User: The target is a TlpA family protein disulfide reductase from Alkalicoccobacillus.

Target sequence: MRSLKKLQIVCIILGVALYMYPFHHASASTNTHEKATEITLESFAGELKSLKDYRGKKVAVHFFSIWCHPCQEEMPYIAEFAKRVEEAGGIFIPVHLTKVDQGTNQLQAFLTHYQADFDPLLDKKGEMMNMYTINGIPTTIFLDENGQVEKRINGMLPKEAADAFIHQVTTRN

Starting minibinder: QEKRELSKEELKEIFDELYEEYGDDYDTAFEFLDFFVEYLKESADDGQVGMFAITIEEMKKAGYDDDLDSAEDIFEEIIQ

Predicted starting complex, target first:
């Protein structure tokens, strides 16, 4: 009789559709995405850090070098922005482009001079530069709570963009 | 006159030539190095001028040895 064969066919088709489509999109993409963005860098103070550690928070990532003139001009403003982000409950991640900077021996003098009391990640191999396609500096990347890029600012950080990010952090989004 | 990024070798060459020619005109390493920075404004990238100026200022605050003979060691530390 054909009833048993129809039942087996329906179960197979439904099982494949349910297994392949809804489950994979809901669960696996989140885990795969975190693995694909998993970079660990050493900070200037010697701490190991990864951007995945900041999931659940809005993040401002700032790329700079110390021999970069517009980075020098902007640094007092960036140091103040970093304080505002932290006070608002967001995450500020300074990234020094160590691989492409002219020299790095004076990073401490640079930070001291501008009263920038943050601890930059050292991009010695260019991994962060390549991941975010950093073609010029300074550059600021705003990440959402899932680590996705919401906004990219090429060049100096405009006041309007900084204020908008702070507002988003303080409104819990 | 076009400013450009000078290599470490070019910066050293300029330093050595200025020190040989004008070093005797200065009492201290930082007086000479301030002159070196002013000279670089004519030809060096603004980021390079800025880093020399920043680093010299912080070294002054930190109490580096200011004997004229220290000028080369200070210069070498900046460009490393």
């Amino acid at each position: 009789m054909r009833s048993l064969k129809k039942l087996q066919i329906v179960c197979i088709i439904l099982g494949v559709a349910l297994y392949m489509y809804p489950f994979h999109h809901a669960s696996a993409s989140t885990n795969t995405h975190e693995k694909a963005t998993e970079i660990t860098l050493e900070s200037f103070a010697g701490e190991l850090k990864s951007l995945k550690d900041y999931r659940g928070k809005k993040v401002a990532v700032h790329f700079f070098s110390i021999w970069c003139h517009p980075c020098q001009e902007e640094m007092p403003y960036i140091a103040e922005f970093a304080k505002r982000v932290e006070e608002a409950g967001g995450i500020f991640i300074p990234v020094h482009l160590t691989k492409v900077d002219q020299g790095t021996n004076q990073l401490q003098a640079f930070l001291t001079h501008y009263q920038a009391d943050f601890d930059p990640l050292l991009d010695k191999k260019g991994e962060m530069m390549n991941m975010y396609t950093i073609n010029g500096i300074p550059t600021t990347i705003f990440l959402d709570e899932n680590g996705q890029v919401e906004k990219r600012i090429n060049g100096m950080l405009p006041k309007e963009a900084a204020d908008a990010f702070i507002h988003q952090v303080t409104t819990r989004n | 006159q076009e400013k450009r990024e000078l290599s470490k070798e070019e910066l050293k060459e300029i330093f050595d030539e200025l020190y040989e020619e004008y070093g005797d005109d200065y009492d201290t390493a930082f007086e000479f190095l301030d002159f070196f920075v002013e000279y670089l404004k004519e030809s060096a990238d603004d980021g390079q001028v800025g880093m020399f100026a920043i680093t010299i200022e912080e070294m002054k605050k930190a109490g580096y040895d200011d004997d004229l003979d220290s000028a080369e060691d200070i210069f070498e530390e900046i460009i490393q």

All binding outcomes here are predicted from computed models of the complex, not measured.

The first trial mutates the binder's Glu5 to Asp, Ile54 to Leu and Glu77 to Val. Glu5 hydrogen-bonds to the target's Gln102, Ile54 rests against its Gln72, His113 and Tyr114, and Glu77 makes a backbone hydrogen bond with its Gln106. Is this variant predicted to be a stronger binder?

Reply: No, it is predicted to be far weaker, with no reliable placement on the target. Leucine branches differently from isoleucine and may fit poorly, but any of the mutations could be responsible.

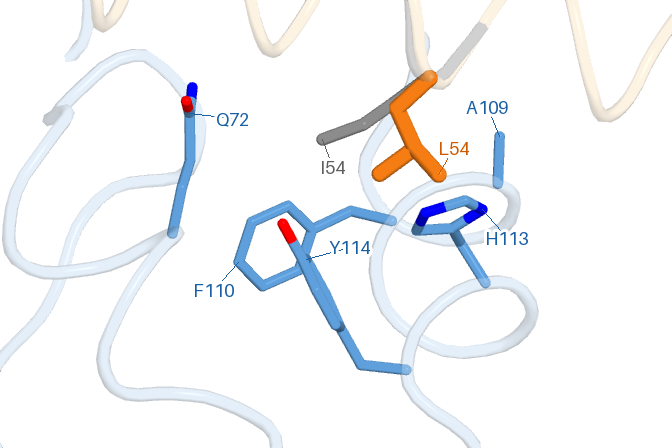
Ile54 to Leu overlaid on the earlier pose near Gln72, His113 and Tyr114, with the old side chain gray, the new orange and the target's residues blue. Each close-up shows one of several predicted models, with close polar atoms joined by dashes; some don't hold up in repeat predictions, and the text doesn't count them.

User: The next trial takes Asp45 to Glu, Phe52 to Ile and Ile54 to Val. Asp45 grazes the target's Trp67, and Phe52 has no lasting contact. Is that a downgrade?

Reply: Yes, a large predicted downgrade, leaving the binding mode uncertain. Valine offers less nonpolar surface at 54, and losing the Phe52 ring might disturb the binder's own packing.

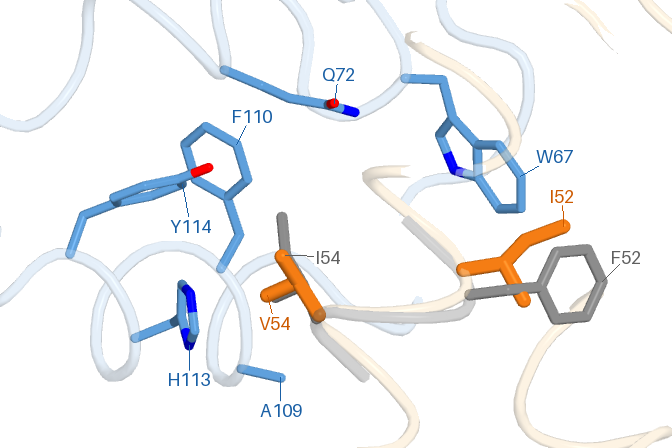
Ile54 to Val and Phe52 to Ile overlaid on the earlier pose, with target Trp67, His113 and Tyr114.

User: Following Glu5 to Met alone, in the loop that bonds to the target's Gln102, how does the binder compare?

Reply: It is predicted to bind worse. Methionine still touches Gln102, but its side chain cannot replace the hydrogen bond. Binder Gln48 also loses its bond to Gln102, and the backbone bond to target Gln106 shifts from Glu77 to Ile78. Met51 newly reaches target Phe110, apparently too little compensation in this setting.

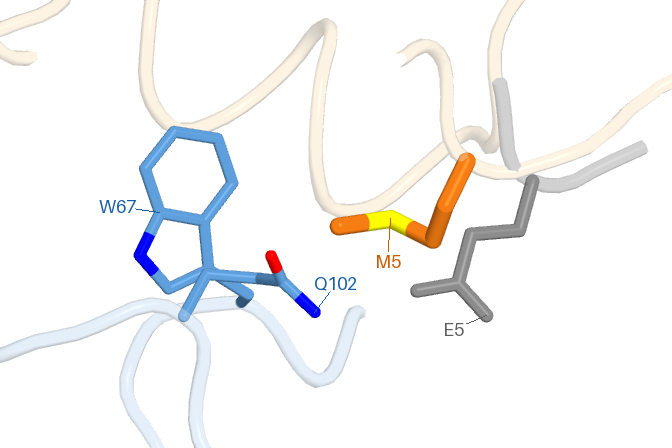
Glu5 to Met beside target Trp67 and Gln102.

User: What would you expect from Glu5 to Asn, Lys8 to Gln and Ile54 to Thr? Lys8, in the first helix, brushes the target's Gln102.

Reply: Probably much weaker binding in the predictions, and no dependable pose emerges. Threonine brings a hydroxyl to a spot beside the target's aromatic rings, which may be costly, though the changes near Gln102 could also matter.

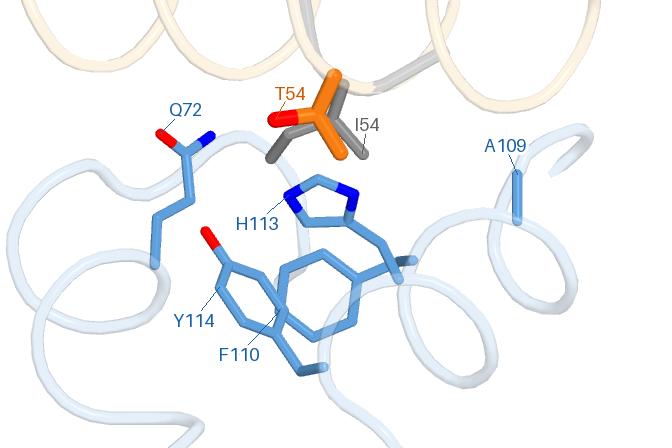
Ile54 to Thr overlaid on the earlier pose near target Gln72, His113 and Tyr114.

User: Asp46, at the start of the third helix, leans on the target's His69. Should Asp46 to Asn be avoided?

Reply: Yes, predicted binding drops. Asparagine keeps the contact and Met51 gains one with target Phe110, so the contacts don't explain it. The negative charge may suit the histidine, or stabilize the start of the binder's helix.

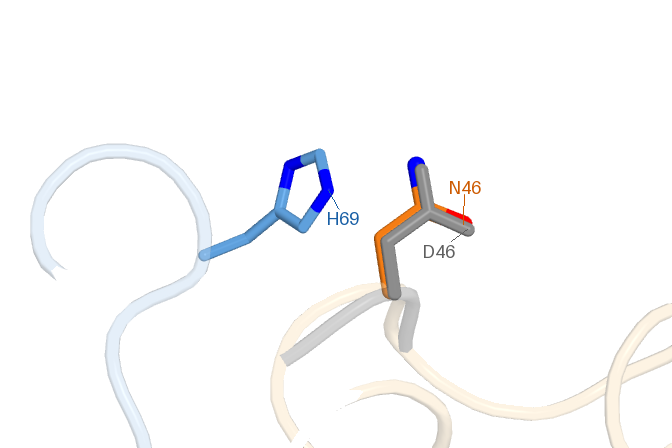
Asp46 to Asn beside target His69.

User: Are Gly23 to Ser and Glu38 to Asp predicted to bring about stronger binding? They lie in the first and second helices, without steady contact with the target.

Reply: Yes, stronger binding is predicted, and this becomes the working design. Neither new residue engages the target, so contacts offer no explanation. An effect on the binder's fold is possible, but neither mutation can be credited separately.

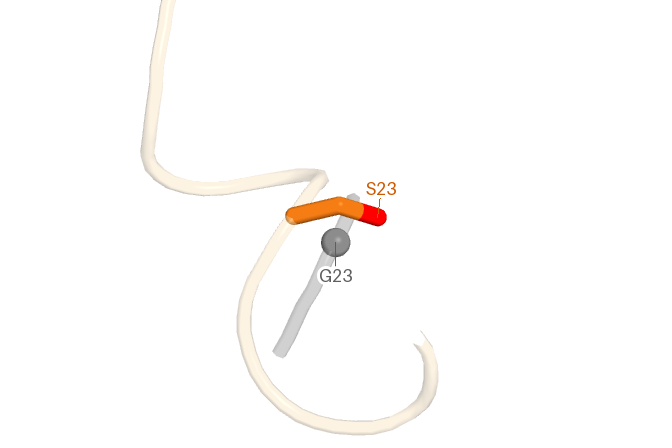
Gly23 to Ser, with no target residue close enough to draw.

User: Gln48, in the third helix, lies against the target's Trp67 and hydrogen-bonds to its Gln102. Is the Gln48 to Tyr variant expected to be a stronger binder?

Reply: No, it is predicted to be much weaker. Tyrosine keeps both interactions, but Glu5 loses Gln102 entirely and Ile54 parts from target Gln72. The bulky ring seems to preserve its own contacts at the expense of others.

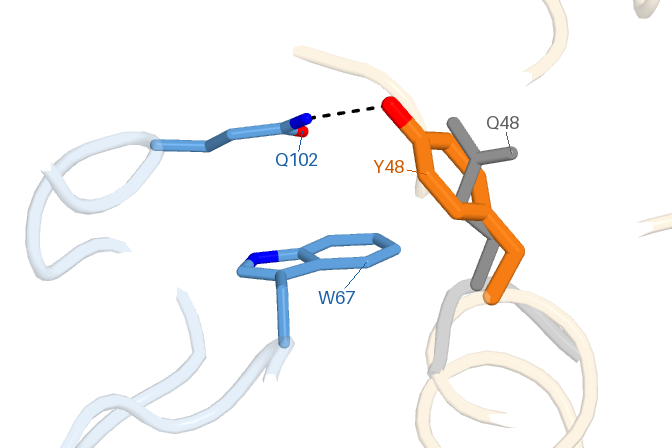
Gln48 to Tyr with target Trp67 and Gln102.

User: Also in that helix, Gly47 makes a backbone hydrogen bond with the target's Gln72, which Gly50 just skims. Would Gly47 to Phe with Gly50 to Gln count as a downgrade?

Reply: Yes, a severe one in the predictions, with no settled pose. Glycine's lack of a side chain probably lets the helix approach Gln72 closely, and added bulk could prevent that.

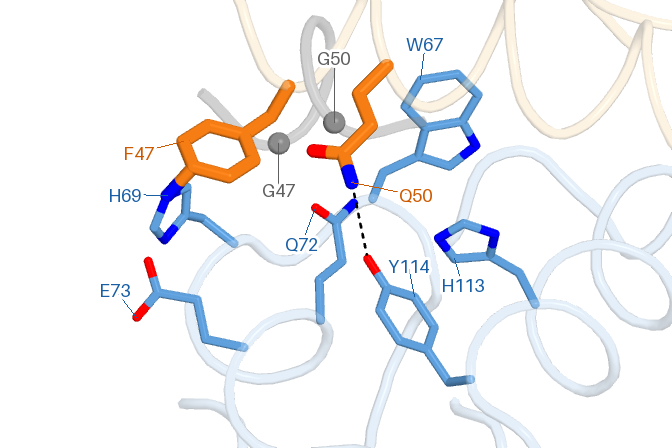
Gly47 to Phe and Gly50 to Gln near target Trp67, His69 and Gln72.

User: Following Glu5 to Asp, Gly50 to Ala and Ile54 to Arg, at the positions facing the target's Gln102, Gln72 and His113, how does predicted binding compare with the working design?

Reply: It is predicted to be far worse, and the complex is poorly defined. A long, charged arginine in isoleucine's nonpolar seat is a plausible cause, so this says little about whether alanine alone fits at 50.

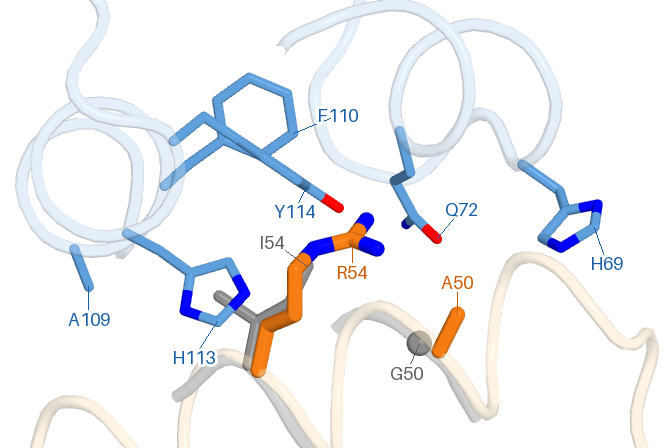
Ile54 to Arg and Gly50 to Ala overlaid on the earlier pose near target Gln72, His113 and Tyr114.

User: Met51 now nestles among the target's Ile66, Trp67, Gln106 and Phe110. Further along the helix, Glu58 touches its Ala109 and hydrogen-bonds to its His113. What should Met51 to Thr with Glu58 to Gln do?

Reply: They are expected to weaken binding greatly, and the model finds no convincing arrangement. Threonine is likely too short and polar for methionine's largely hydrophobic patch, while glutamine removes a charge that may suit His113.

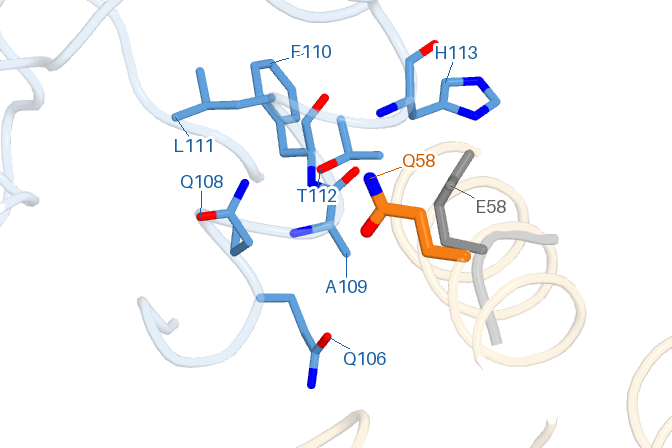
Glu58 to Gln overlaid on the earlier pose near target Ala109, Thr112 and His113.

User: Thr55, in the third helix, touches the target's Gln106. Near the binder's end, Glu77 makes backbone hydrogen bonds with target Asn105 and Gln106, and Gln80 rests on Asn105. Should Thr55 to Ile, Glu77 to Gln and Gln80 to Glu be avoided?

Reply: Not necessarily; together they are predicted to be neutral and are not carried forward. Ile55 still meets Gln106 and Gln77 keeps that backbone bond, but contact with Asn105 fades. Gln48's hydrogen bond and some packing by Glu5 and Ile54 also go. These positions appear fairly tolerant, although opposing effects could cancel.

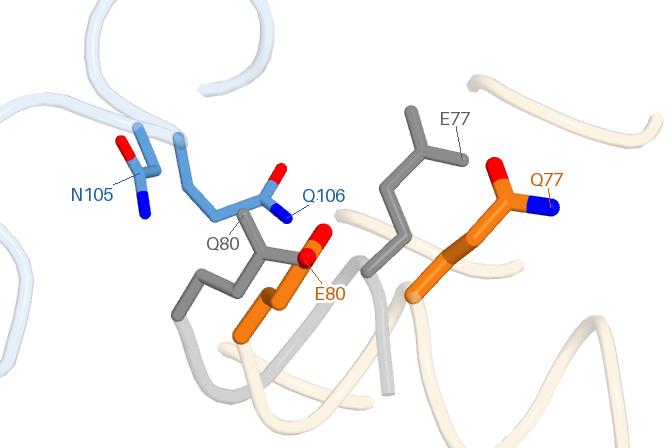
Gln80 to Glu and Glu77 to Gln beside target Asn105 and Gln106.

User: Ile78, in the fourth helix, lightly touches the target's Trp67 and Gln106. Are Gly47 to Asp, Ile78 to Arg and Gln80 to Glu expected to bring about stronger binding?

Reply: No, predicted binding weakens sharply, without a trustworthy pose. Glu80 was part of the neutral combination, so suspicion falls more on crowding near target Gln72 at 47, or on a charge replacing nonpolar Ile78.

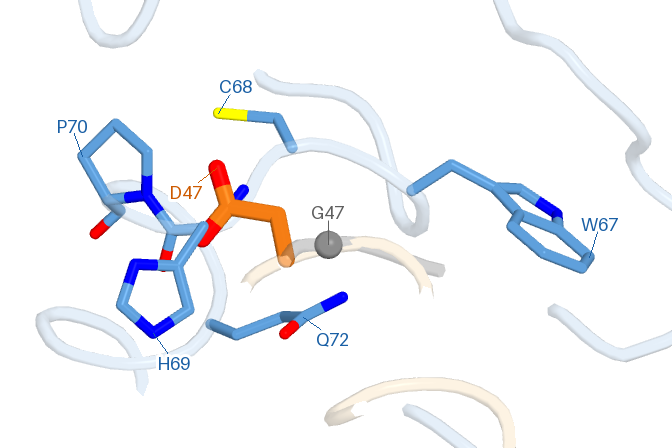
Gly47 to Asp overlaid on the earlier pose near target Trp67, His69 and Gln72.

User: Returning to the residues beside the target's Gln102 and Gln72, is the variant with Glu5 to Gln and Gly50 to Arg modelled as a stronger binder?

Reply: No, it is predicted to be far weaker, and its position is unresolved. Glutamine can still hydrogen-bond, so arginine's bulk in place of glycine seems the likelier problem.

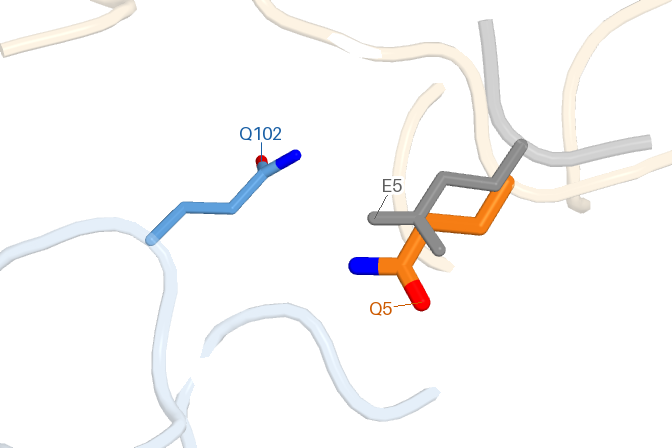
Glu5 to Gln beside target Gln102.

User: Is Lys8 to Asn, Asp46 to His and Glu58 to Gln a downgrade? The old residues sit by the target's Gln102, His69 and His113, respectively.

Reply: Yes, a major predicted downgrade, with no clear docking. Both acidic residues facing target histidines are gone. That fits the earlier drop with Asn46, though it doesn't isolate Glu58's role.

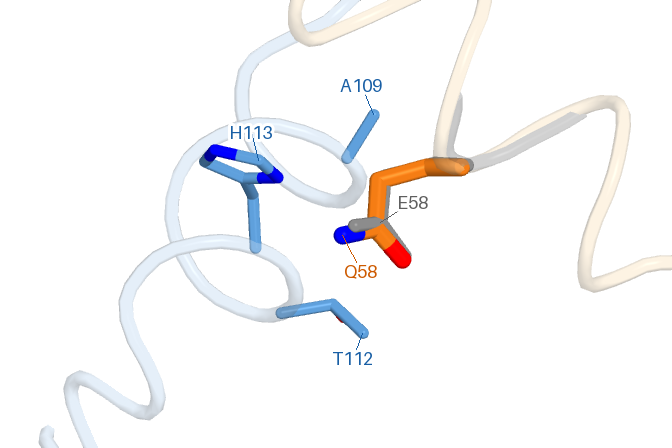
Glu58 to Gln overlaid on the earlier pose with target Ala109, Thr112 and His113.

User: Following Thr55 to Val alone, next to the target's Gln106, how does the binder compare?

Reply: It is predicted to bind better and becomes the working design. Valine keeps the same contact, exchanging a hydroxyl for a methyl in a similar shape. It may pack a little more comfortably here, but the contacts reveal no clear cause.

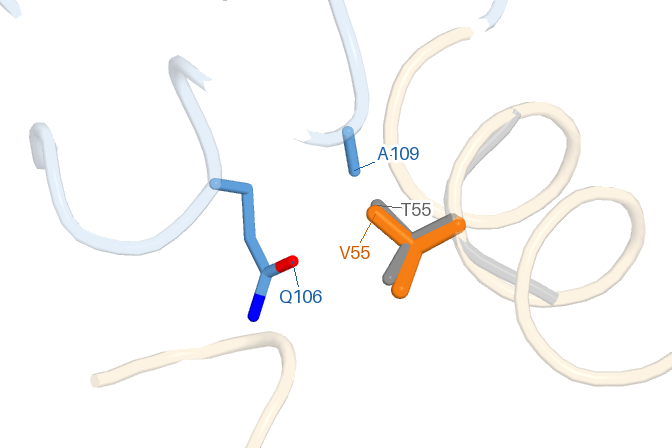
Thr55 to Val with target Gln106 and Ala109.

User: What would you expect from Asp46 to Thr, Glu57 to Trp and Ile78 to Phe? Glu57, in the third helix, lies against the target's His113; the others are by its His69 and Trp67.

Reply: A steep loss of binding is expected. Thr46 and Trp57 keep their histidine contacts, but Phe78 only grazes Gln106. Gln48 loses its bond to target Gln102, and Ile54 its contact with Gln72. The larger rings may shift the binder, and the lost acidic groups may contribute.

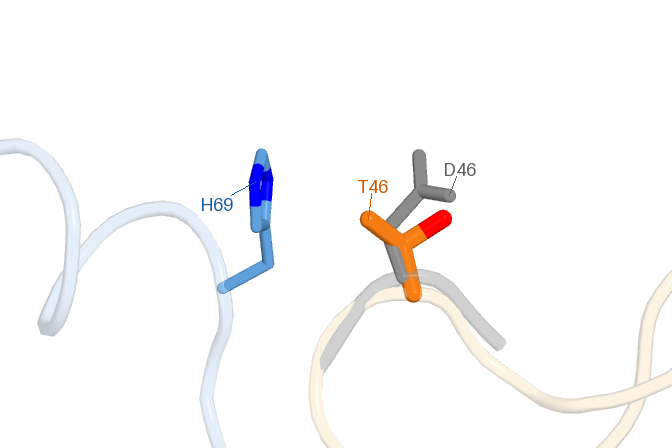
Asp46 to Thr beside target His69.

User: Should Gly50 to Lys with Met51 to Ile be avoided? Gly50 is still close to the target's Gln72, and Met51 touches its Ile66, Trp67 and Phe110.

Reply: Yes, predicted binding falls heavily, and no credible pose remains. Lysine may crowd the interface, while isoleucine, though hydrophobic, lacks methionine's reach and flexibility.

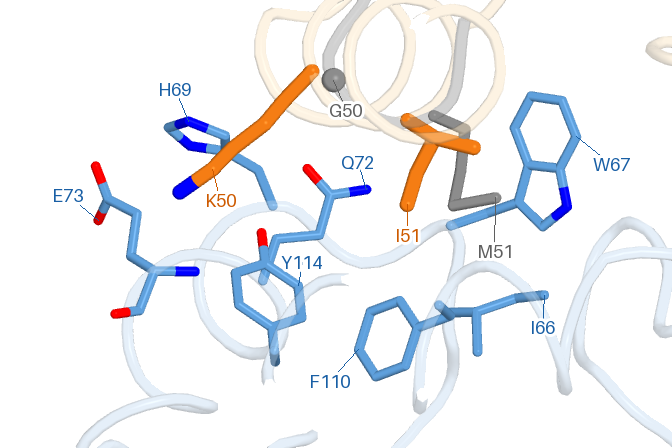
Met51 to Ile and Gly50 to Lys overlaid on the earlier pose near target Ile66, Trp67, Gln72 and Phe110.

User: Are Glu5 to Met, Val49 to Pro and Val55 to Thr predicted to bring about stronger binding? Glu5 bonds to the target's Gln102 and Val55 touches its Gln106, while Val49, early in the third helix, has no regular contact.

Reply: Yes, stronger binding is predicted, and all three are kept. Met5 gives up the hydrogen bond but stays against Gln102, which now gains a backbone bond with binder Leu6 and closer contact with Lys8. Glu77 adds a backbone bond to target Asn105, and Thr55 still touches Gln106.

Pro49 makes no steady contact, but might stiffen the start of its helix. It isn't tested alone, however. Since Met5 by itself was unfavorable and valine previously beat threonine, their effects may depend on the surrounding sequence.

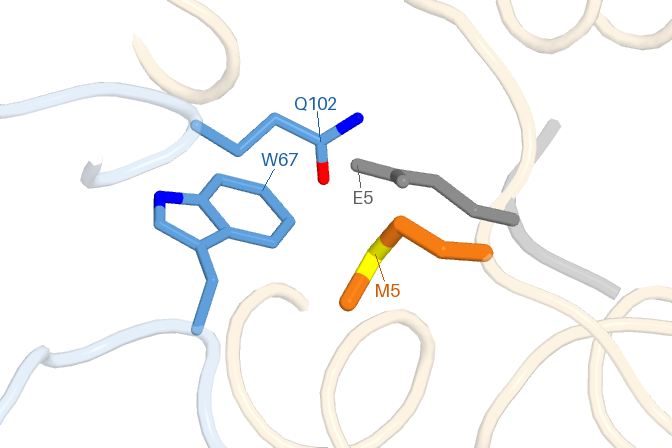
Glu5 to Met with target Trp67 and Gln102.

User: Which design is best overall?

Reply: That last one, which has a confidently modelled interface and is predicted to bind far better than the start. It carries Glu5 to Met, Gly23 to Ser, Glu38 to Asp and Val49 to Pro, with Thr55 restored.

Final sequence: QEKRMLSKEELKEIFDELYEEYSDDYDTAFEFLDFFVDYLKESADDGQPGMFAITIEEMKKAGYDDDLDSAEDIFEEIIQ

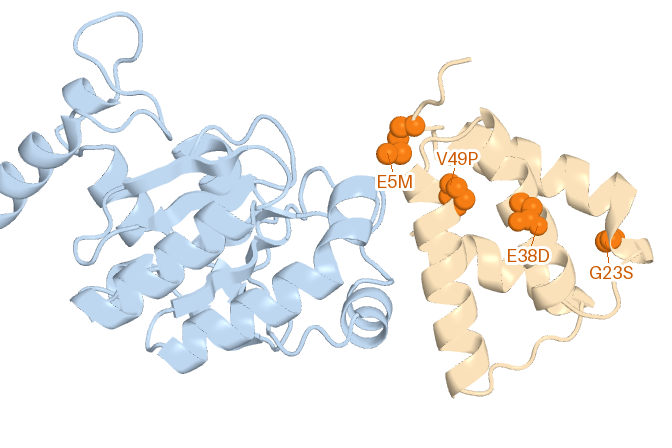
The final complex, with the target pale blue, the binder pale orange and side chains that differ from the start as orange spheres.

User: What does this target want from a binder?

Reply: The predictions favor a close-fitting third helix, with flexible, nonpolar Met51 against the target's Ile66, Trp67 and Phe110, and Ile54 against its Gln72, Phe110, His113 and Tyr114. They favor glycine at 47 and 50 near target Gln72, and acidic Asp46 and Glu58 facing its His69 and His113. Of these, only Asp46 is tested alone, so the rest are inferences from combined mutations.

Slender, polar Gln48 suits the target's Trp67 and Gln102, and a small branched residue suits position 55. The binder's ends add hydrogen bonds, largely involving backbone, with the target loop from Gln102 to Gln106, and their side chains seem more negotiable.

The predictions argue against bulk at 47, 48 or 50, against replacing Met51 or Ile54 even with similar hydrophobic residues, and against removing the acidic groups opposite the histidines.